Target, bacterial ribose 5-phosphate isomerase B: MKIAIGSDHGGFELKEEIRDLLAGLGHQVLDLGCYSTDSVDYPVQGRAVAESVASGRCERGILICGTGIGMSIVANRIPGIRATLCHDIFTARMGREHNDSNILCMGGRVIEPGLAKEMVRIWLVTPFKGGRHSRRINMIDLVEQKDDSFEAH

Starting minibinder: RIKVYFVDDDDDDDDYDADDADDDDDYFDDDDERKLRSYYQLYESGNASEKEYDKLLYYVSRSYEASRYRGRARFYYEVV

Folding the sequences together gives this model.
Amino acid sequence: MKIAIGSDHGGFELKEEIRDLLAGLGHQVLDLGCYSTDSVDYPVQGRAVAESVASGRCERGILICGTGIGMSIVANRIPGIRATLCHDIFTARMGREHNDSNILCMGGRVIEPGLAKEMVRIWLVTPFKGGRHSRRINMIDLVEQKDDSFEAH
Amino acid sequence: RIKVYFVDDDDDDDDYDADDADDDDDYFDDDDERKLRSYYQLYESGNASEKEYDKLLYYVSRSYEASRYRGRARFYYEVV
Repeated sequence: MKIAIGSDHGGFELKEEIRDLLAGLGHQVLDLGCYSTDSVDYPVQGRAVAESVASGRCERGILICGTGIGMSIVANRIPGIRATLCHDIFTARMGREHNDSNILCMGGRVIEPGLAKEMVRIWLVTPFKGGRHSRRINMIDLVEQKDDSFEAH
Repeated sequence: RIKVYFVDDDDDDDDYDADDADDDDDYFDDDDERKLRSYYQLYESGNASEKEYDKLLYYVSRSYEASRYRGRARFYYEVV
């Protein structure tokens, strides 16, 4: 799978460990930064990953900052993105099964690396359940389409 | 590495009642616990395939639904 990954400085060390995990699992990884612990503005990396997933350049994305909260906010501004902020194996599974998550957001200062790796593993192999969840997801997409309409006559 | 600790309640306290949870979408029940124990035994014995490990993670991931609904967990886990 082609996976985009990104972080700010608060998520950098965890991003490096997750990148190595993904490569070890046989995925193609596009690392969009950051590349050191020097302070950066998280919306830059958040948007870059979200745009790579939204365009189809990558199938999924993983975003990490201190708490993951800012990354989820940024990513969800990009149409077609369903970024899920997760903190355990349960929320990672549910984001896939119920919400068709295409971006996983995590907090590098809040989640131990071992737990984060298991969250990524379950998130990557968990299928979307469809059914009633598809109908609910489609309601989100309809709101985005209305915002893009210019046919107000 | 995952370690799973099953809660064996030897008190005569309130047992969980699966009928009370029948309408919940993602409730952890007795069948789920049997599967978790089976996959965990394979994992501990070193006989779990990659797919069987993914199944172990799946059943581990279901515990929070049961515990949050009743305030009790049938097991807990830690990741090293």

The site is mostly helical, with hydrophobic target residues I89, F90, L115 and V125 alongside charged R93, E118 and R121. The binder meets it with helix 2 and strand 2. All structures and binding outcomes here come from computation, not measurement. Residues belong to the binder unless assigned to the target.

## Positions 60 and 64

How does V60->W + Y64->N fare? The variant is predicted to bind far worse than the start, with no reliable pose. V60 only grazes target I89, so tryptophan may not fit, while asparagine gives up the ring lying against target F90.

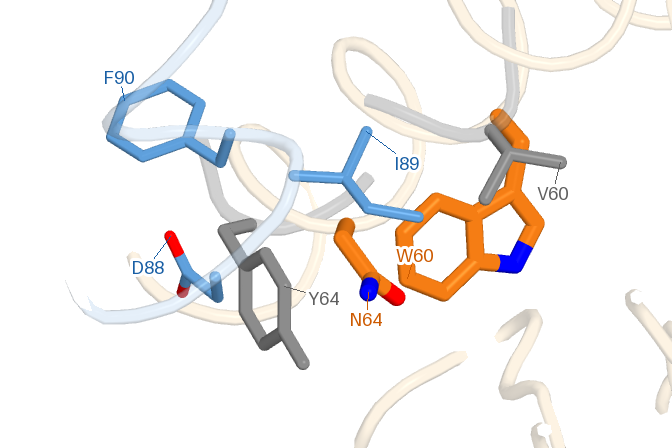
V60->W + Y64->N overlaid on the earlier pose near target I89 and F90, with old side chains gray, new ones orange and target residues blue. Only one of the repeated predictions is pictured each time, with dashes for its possible hydrogen bonds; the text goes by what most predictions agree on, which may be fewer bonds.

## Positions 50 and 58

Does E50->N + Y58->F help? It is predicted to be harmful, and its placement is uncertain. It removes a negative charge near target R121 and the hydroxyl from the ring against target R93; either could matter.

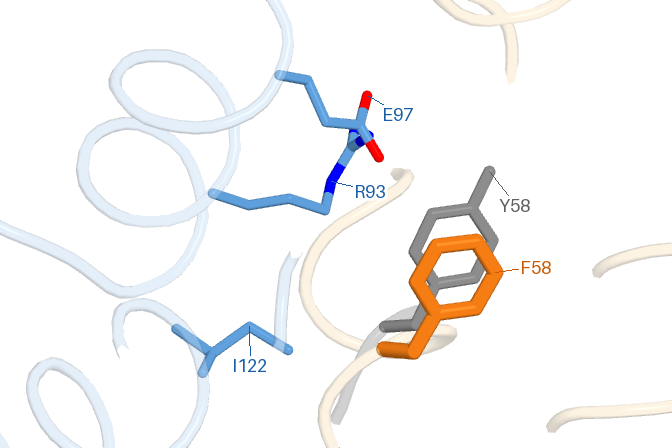
Y58->F with target R93, E97 and I122.

## Positions 50 and 61

What about E50->N + S61->Q? This is a much poorer predicted binder, without a dependable pose. S61 nestles against target I89 and hydrogen-bonds to target R93, where glutamine may be too long, though E50->N could contribute.

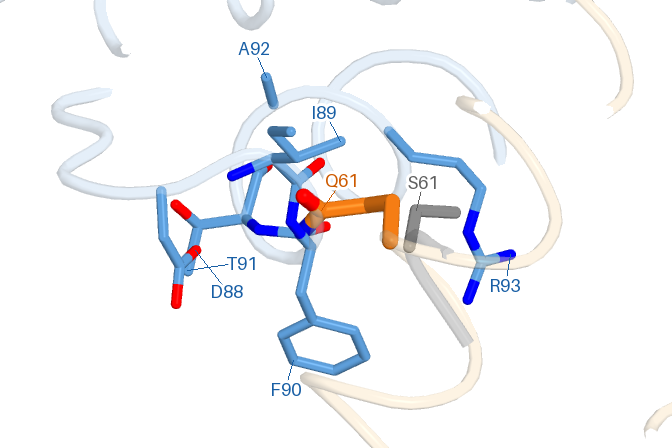
S61->Q overlaid on the earlier pose near target I89 and R93.

## Positions 54 and 79

What does D54->V + V79->A do? Predicted binding is about unchanged. V54 loses the salt bridge to target R121 but still touches target V125, and A79 keeps only target L115. New packing by E50, V60 and R62 may compensate.

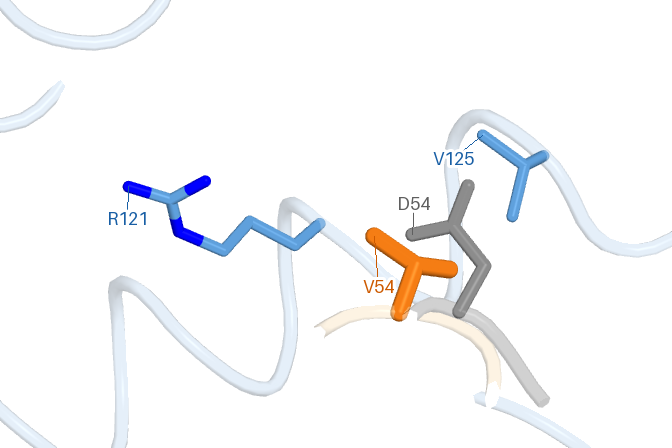
D54->V with target R121 and V125.

## Positions 58 and 79

How about Y58->R + V79->L? The pair is predicted to be very harmful, leaving no trustworthy pose. Arginine may repel target R93, and leucine may crowd the spot valine fills against target G114, L115 and E118.

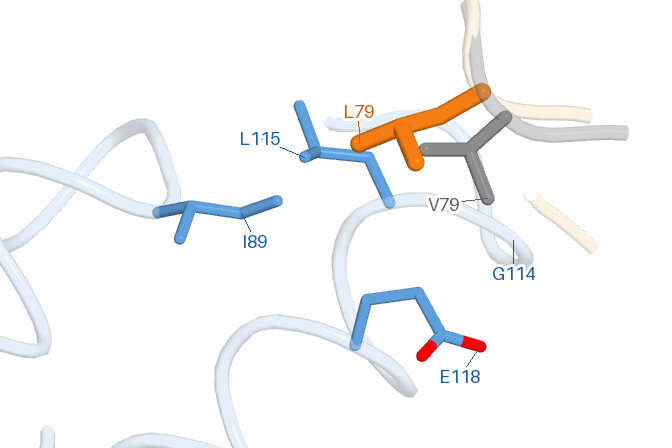
V79->L with target G114, L115 and E118.

## Positions 58 and 62

Does Y58->W + R62->Q change things? It is predicted to be harmless, with no clear gain. The larger ring trades target R93 for target I122, and glutamine removes a positive charge near that arginine.

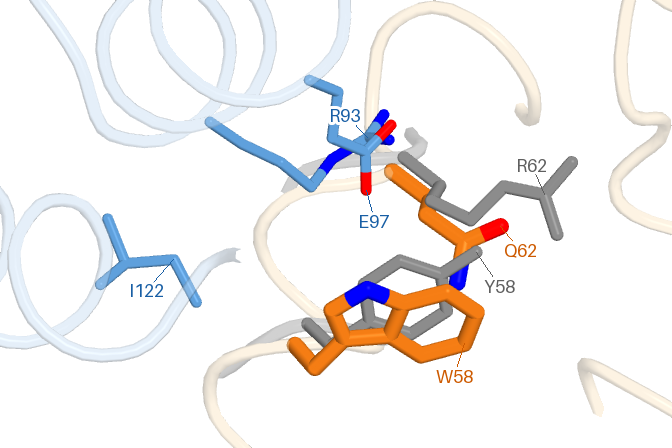
Y58->W + R62->Q with target R93, E97 and I122.

## Positions 53 and 64

What follows from Y53->H + Y64->F? The variant is a better predicted binder and becomes the current lead. H53 preserves the hydrogen bond to target E118 and packing on target R121, while F64 stays against target F90. R62's like-charge approach to target R93 disappears, but so does D54's salt bridge, leaving the cause unclear.

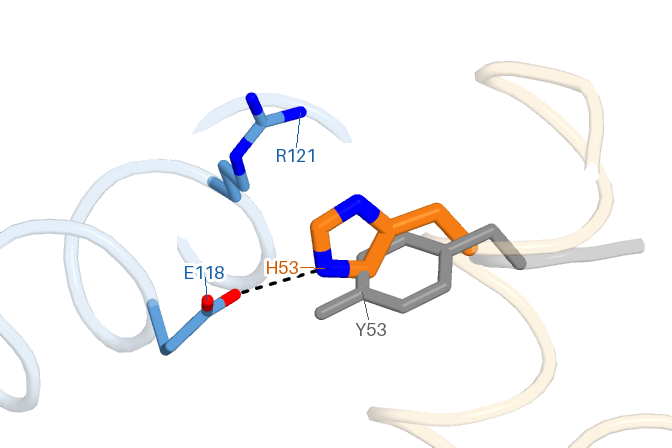
Y53->H with target E118 and R121.

## Positions 50 and 77

Can E50->F + Y77->H build on that? It is predicted to bind worse than the current lead, with an uncertain pose. E50, which brushes target L25, loses its charge, and histidine may cover hydrophobic target I89 less well than tyrosine.

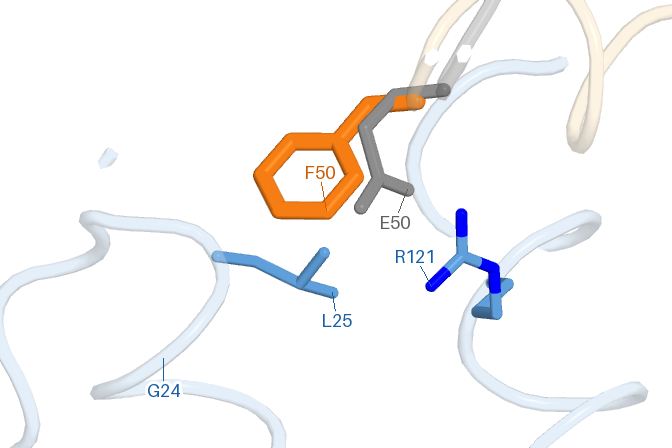
E50->F with target L25 and R121.

## Positions 23 and 61

How does D23->Q + S61->Y compare? Predicted binding is far worse, and no convincing pose emerges. Loop residue D23 has no steady contact here, so the likelier cause is tyrosine crowding serine's place against target I89 and R93.

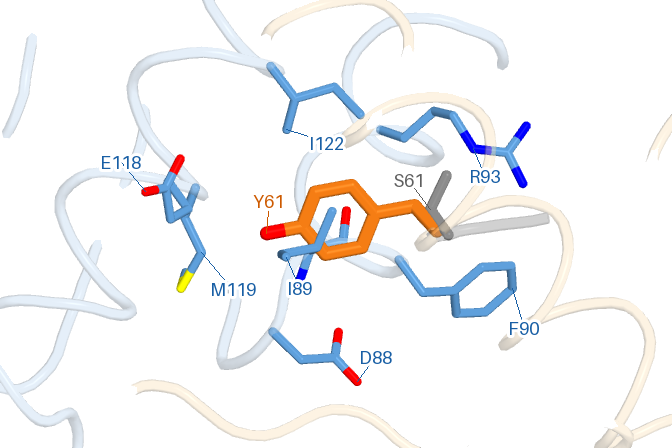
S61->Y overlaid on the earlier pose near target I89 and R93.

## Positions 2 and 54

What comes of I2->L + D54->I? The pair is predicted to be helpful and is carried forward. Position 2, in strand 1, stays off the interface. I54 packs on target R121 as well as V125, and L57 gains target I89, although E65 and V79 lose some packing. Better hydrophobic coverage is a plausible explanation.

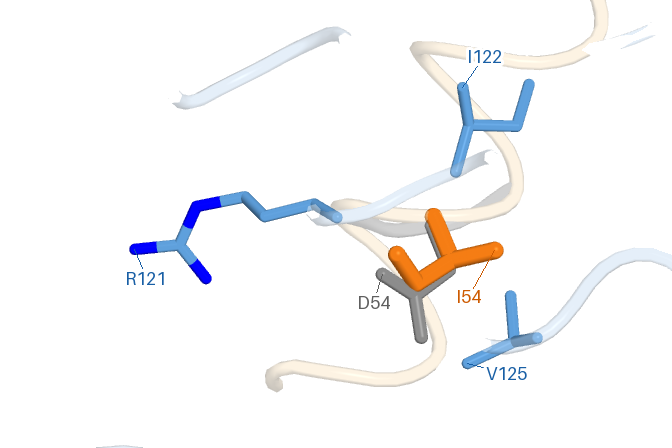
D54->I with target R121, I122 and V125.

## Positions 64 and 65

Does F64->Y + E65->Q make a difference? Predicted binding holds level, so the current lead stays. Tyrosine restores packing on target F90, which F64 has by now lost, but glutamine forfeits a salt bridge to target R93. These effects may cancel.

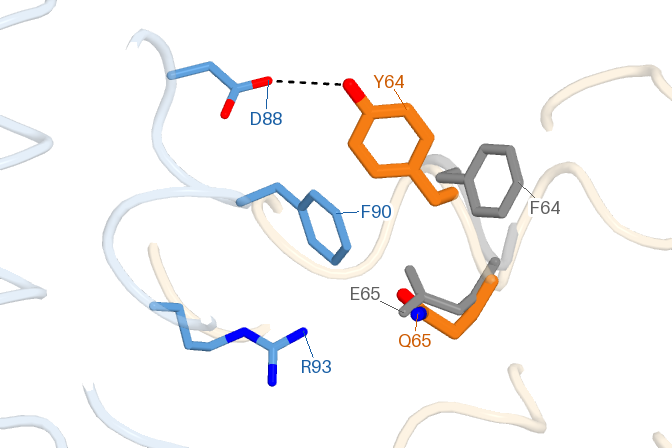
F64->Y + E65->Q with target D88, F90 and R93.

## Positions 63 and 64

And S63->G + F64->Y? This variant is predicted to bind better and becomes the current lead. Y64 again meets target F90, this time with E65 retained. E50 gains packing on target L25, and D25 pairs with target R93, albeit near negatively charged target E97. G63 makes no steady contact, but an indirect role is possible.

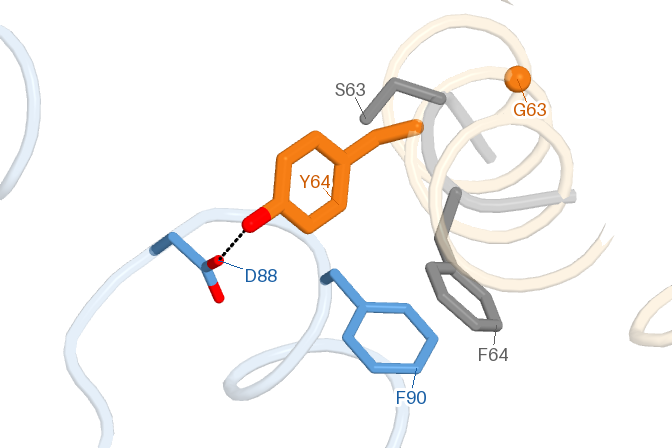
S63->G + F64->Y with target D88 and F90.

## Positions 7 and 68

What is the effect of V7->N + R68->L? It yields a better predicted binder, and both substitutions are kept. Loop position 7 stays off the target. R68 only skims target F90, whereas leucine packs against it as S61 loses that contact. A nonpolar partner probably suits this aromatic ring.

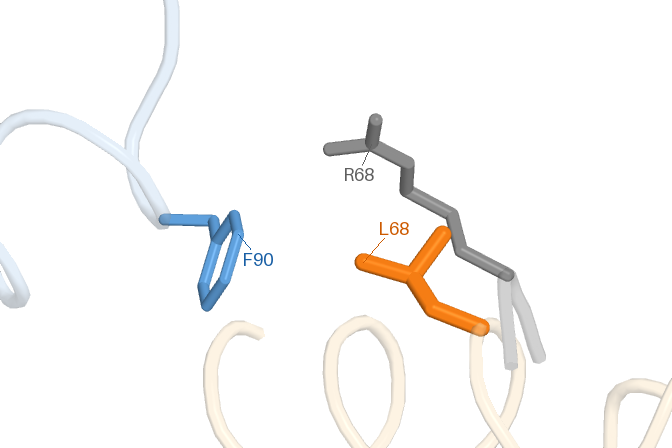
R68->L with target F90.

## Positions 23 and 65

Where does D23->N + E65->Q land? It is predicted to be roughly neutral and is not kept. D23's salt bridge to target R132, present in the current lead, fades to a light touch. Q65 still packs on target F90 and hydrogen-bonds to target R93, suggesting that a neutral partner can serve.

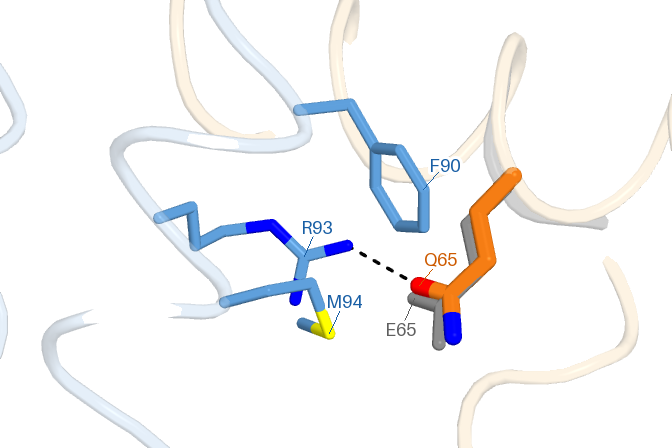
E65->Q with target F90, R93 and M94.

## Positions 53 and 57

What happens with H53->V + L57->V? The result is a far poorer predicted binder. V53 loses the hydrogen bond to target E118 and packing on target R121. V57 keeps target I89 and I122 but also loses E118 and R121, and Y77 leaves target I89. The valines seem too short.

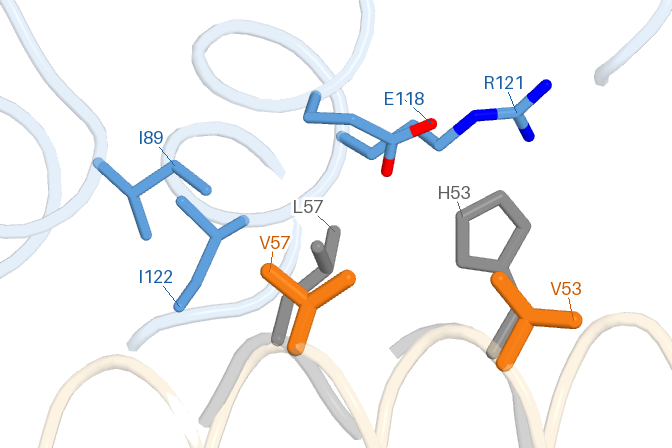
H53->V + L57->V with target I89, E118, R121 and I122.

## Positions 25 and 65

How does D25->Y + E65->K do? It is predicted to bind worse. Y25 packs on target M94 and H98, but salt bridges from D25 to target K129 and from E65 to target R93 vanish. Y64 and L68 also leave target F90, perhaps because lysine sits poorly near that arginine.

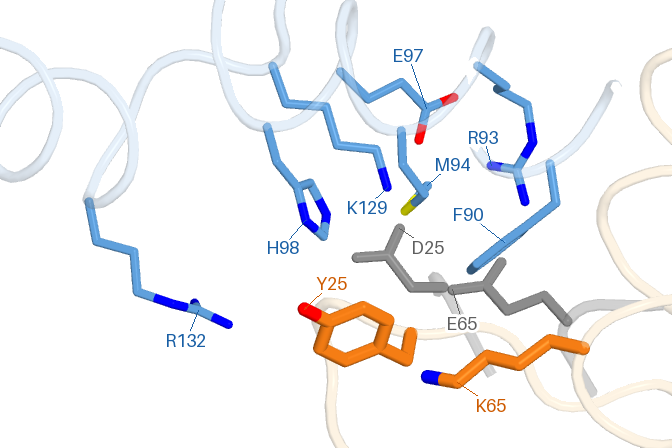
D25->Y + E65->K with target F90, R93, M94, H98 and K129.

## Positions 57 and 62

Is L57->Y + R62->H an improvement? It is predicted to be severely harmful, with no credible pose. Leucine fits among target I89, E118, R121 and I122, where tyrosine may be too bulky. Replacing R62, which now rests on target R93, could also contribute.

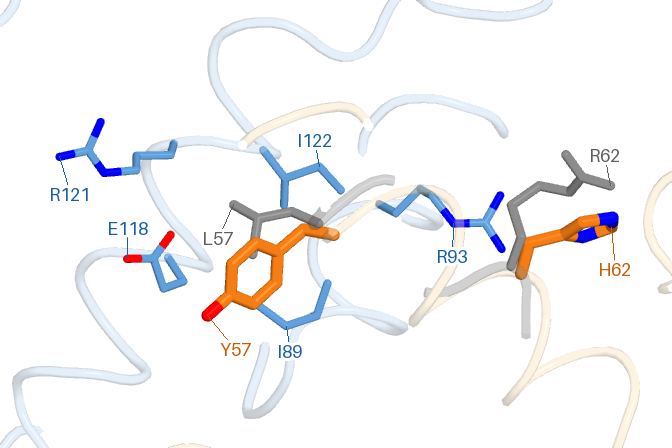
L57->Y + R62->H with target I89, R93, E118, R121 and I122.

## Positions 24 and 65

What does D24->N + E65->R bring? The variant is a poorer predicted binder. N24 merely brushes target K129. R65 keeps target F90 but loses the salt bridge to target R93, while Y64 and L68 again leave that ring. The resemblance to lysine suggests that positive charge is unwelcome here.

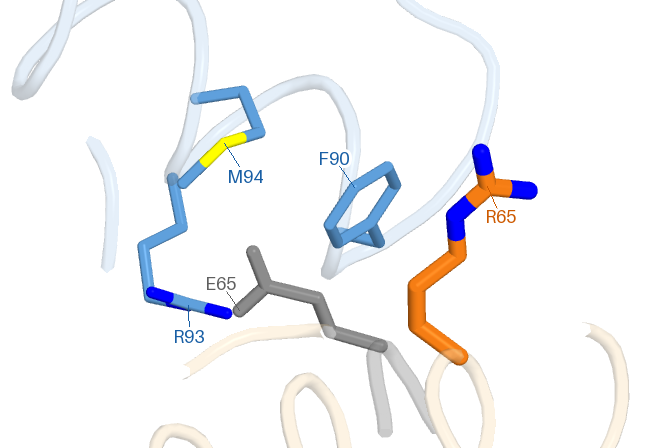
E65->R with target F90, R93 and M94.

## What the target wants

The best design carries I2->L + V7->N + Y53->H + D54->I + S63->G + R68->L, with tyrosine restored at 64. It is predicted to bind far better than the start, with a confidently modelled interface.

Final sequence: RLKVYFNDDDDDDDDYDADDADDDDDYFDDDDERKLRSYYQLYESGNASEKEHIKLLYYVSRGYEASLYRGRARFYYEVV

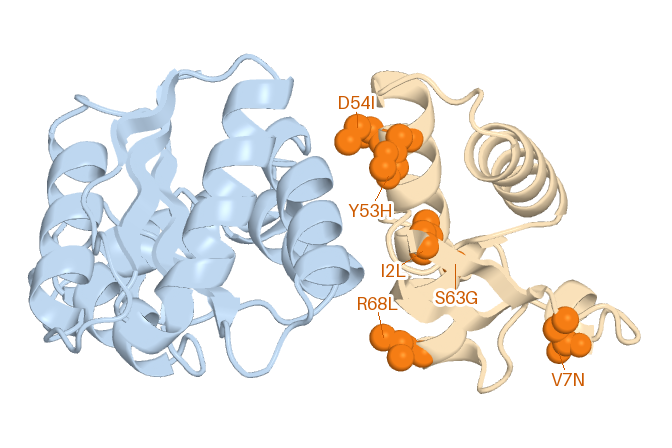
The final complex, with the target pale blue, the binder pale orange and side chains that differ from the start as orange spheres.

Because substitutions come in pairs, single-position preferences are inferences. Along helix 2, the predictions favor a hydrogen-bonding ring at 53 for target E118, a branched hydrophobic residue at 54 for target V125, leucine at 57 between target I89 and I122, and small serine at 61 for target R93. Y64 and L68 cover target F90, with glutamate or glutamine at 65 facing target R93.

Around this core, Y58 rests on target R93, while Y77 and V79 on strand 2 cover target I89 and L115. Acidic D23, D25 and E50 pair with target R132, K129 and R121 respectively, though D23's charge appears dispensable.

The predictions argue against bulk at 60 and 61, positive charge at 58 or 65, tyrosine at 57, and shortening 53 and 57 together.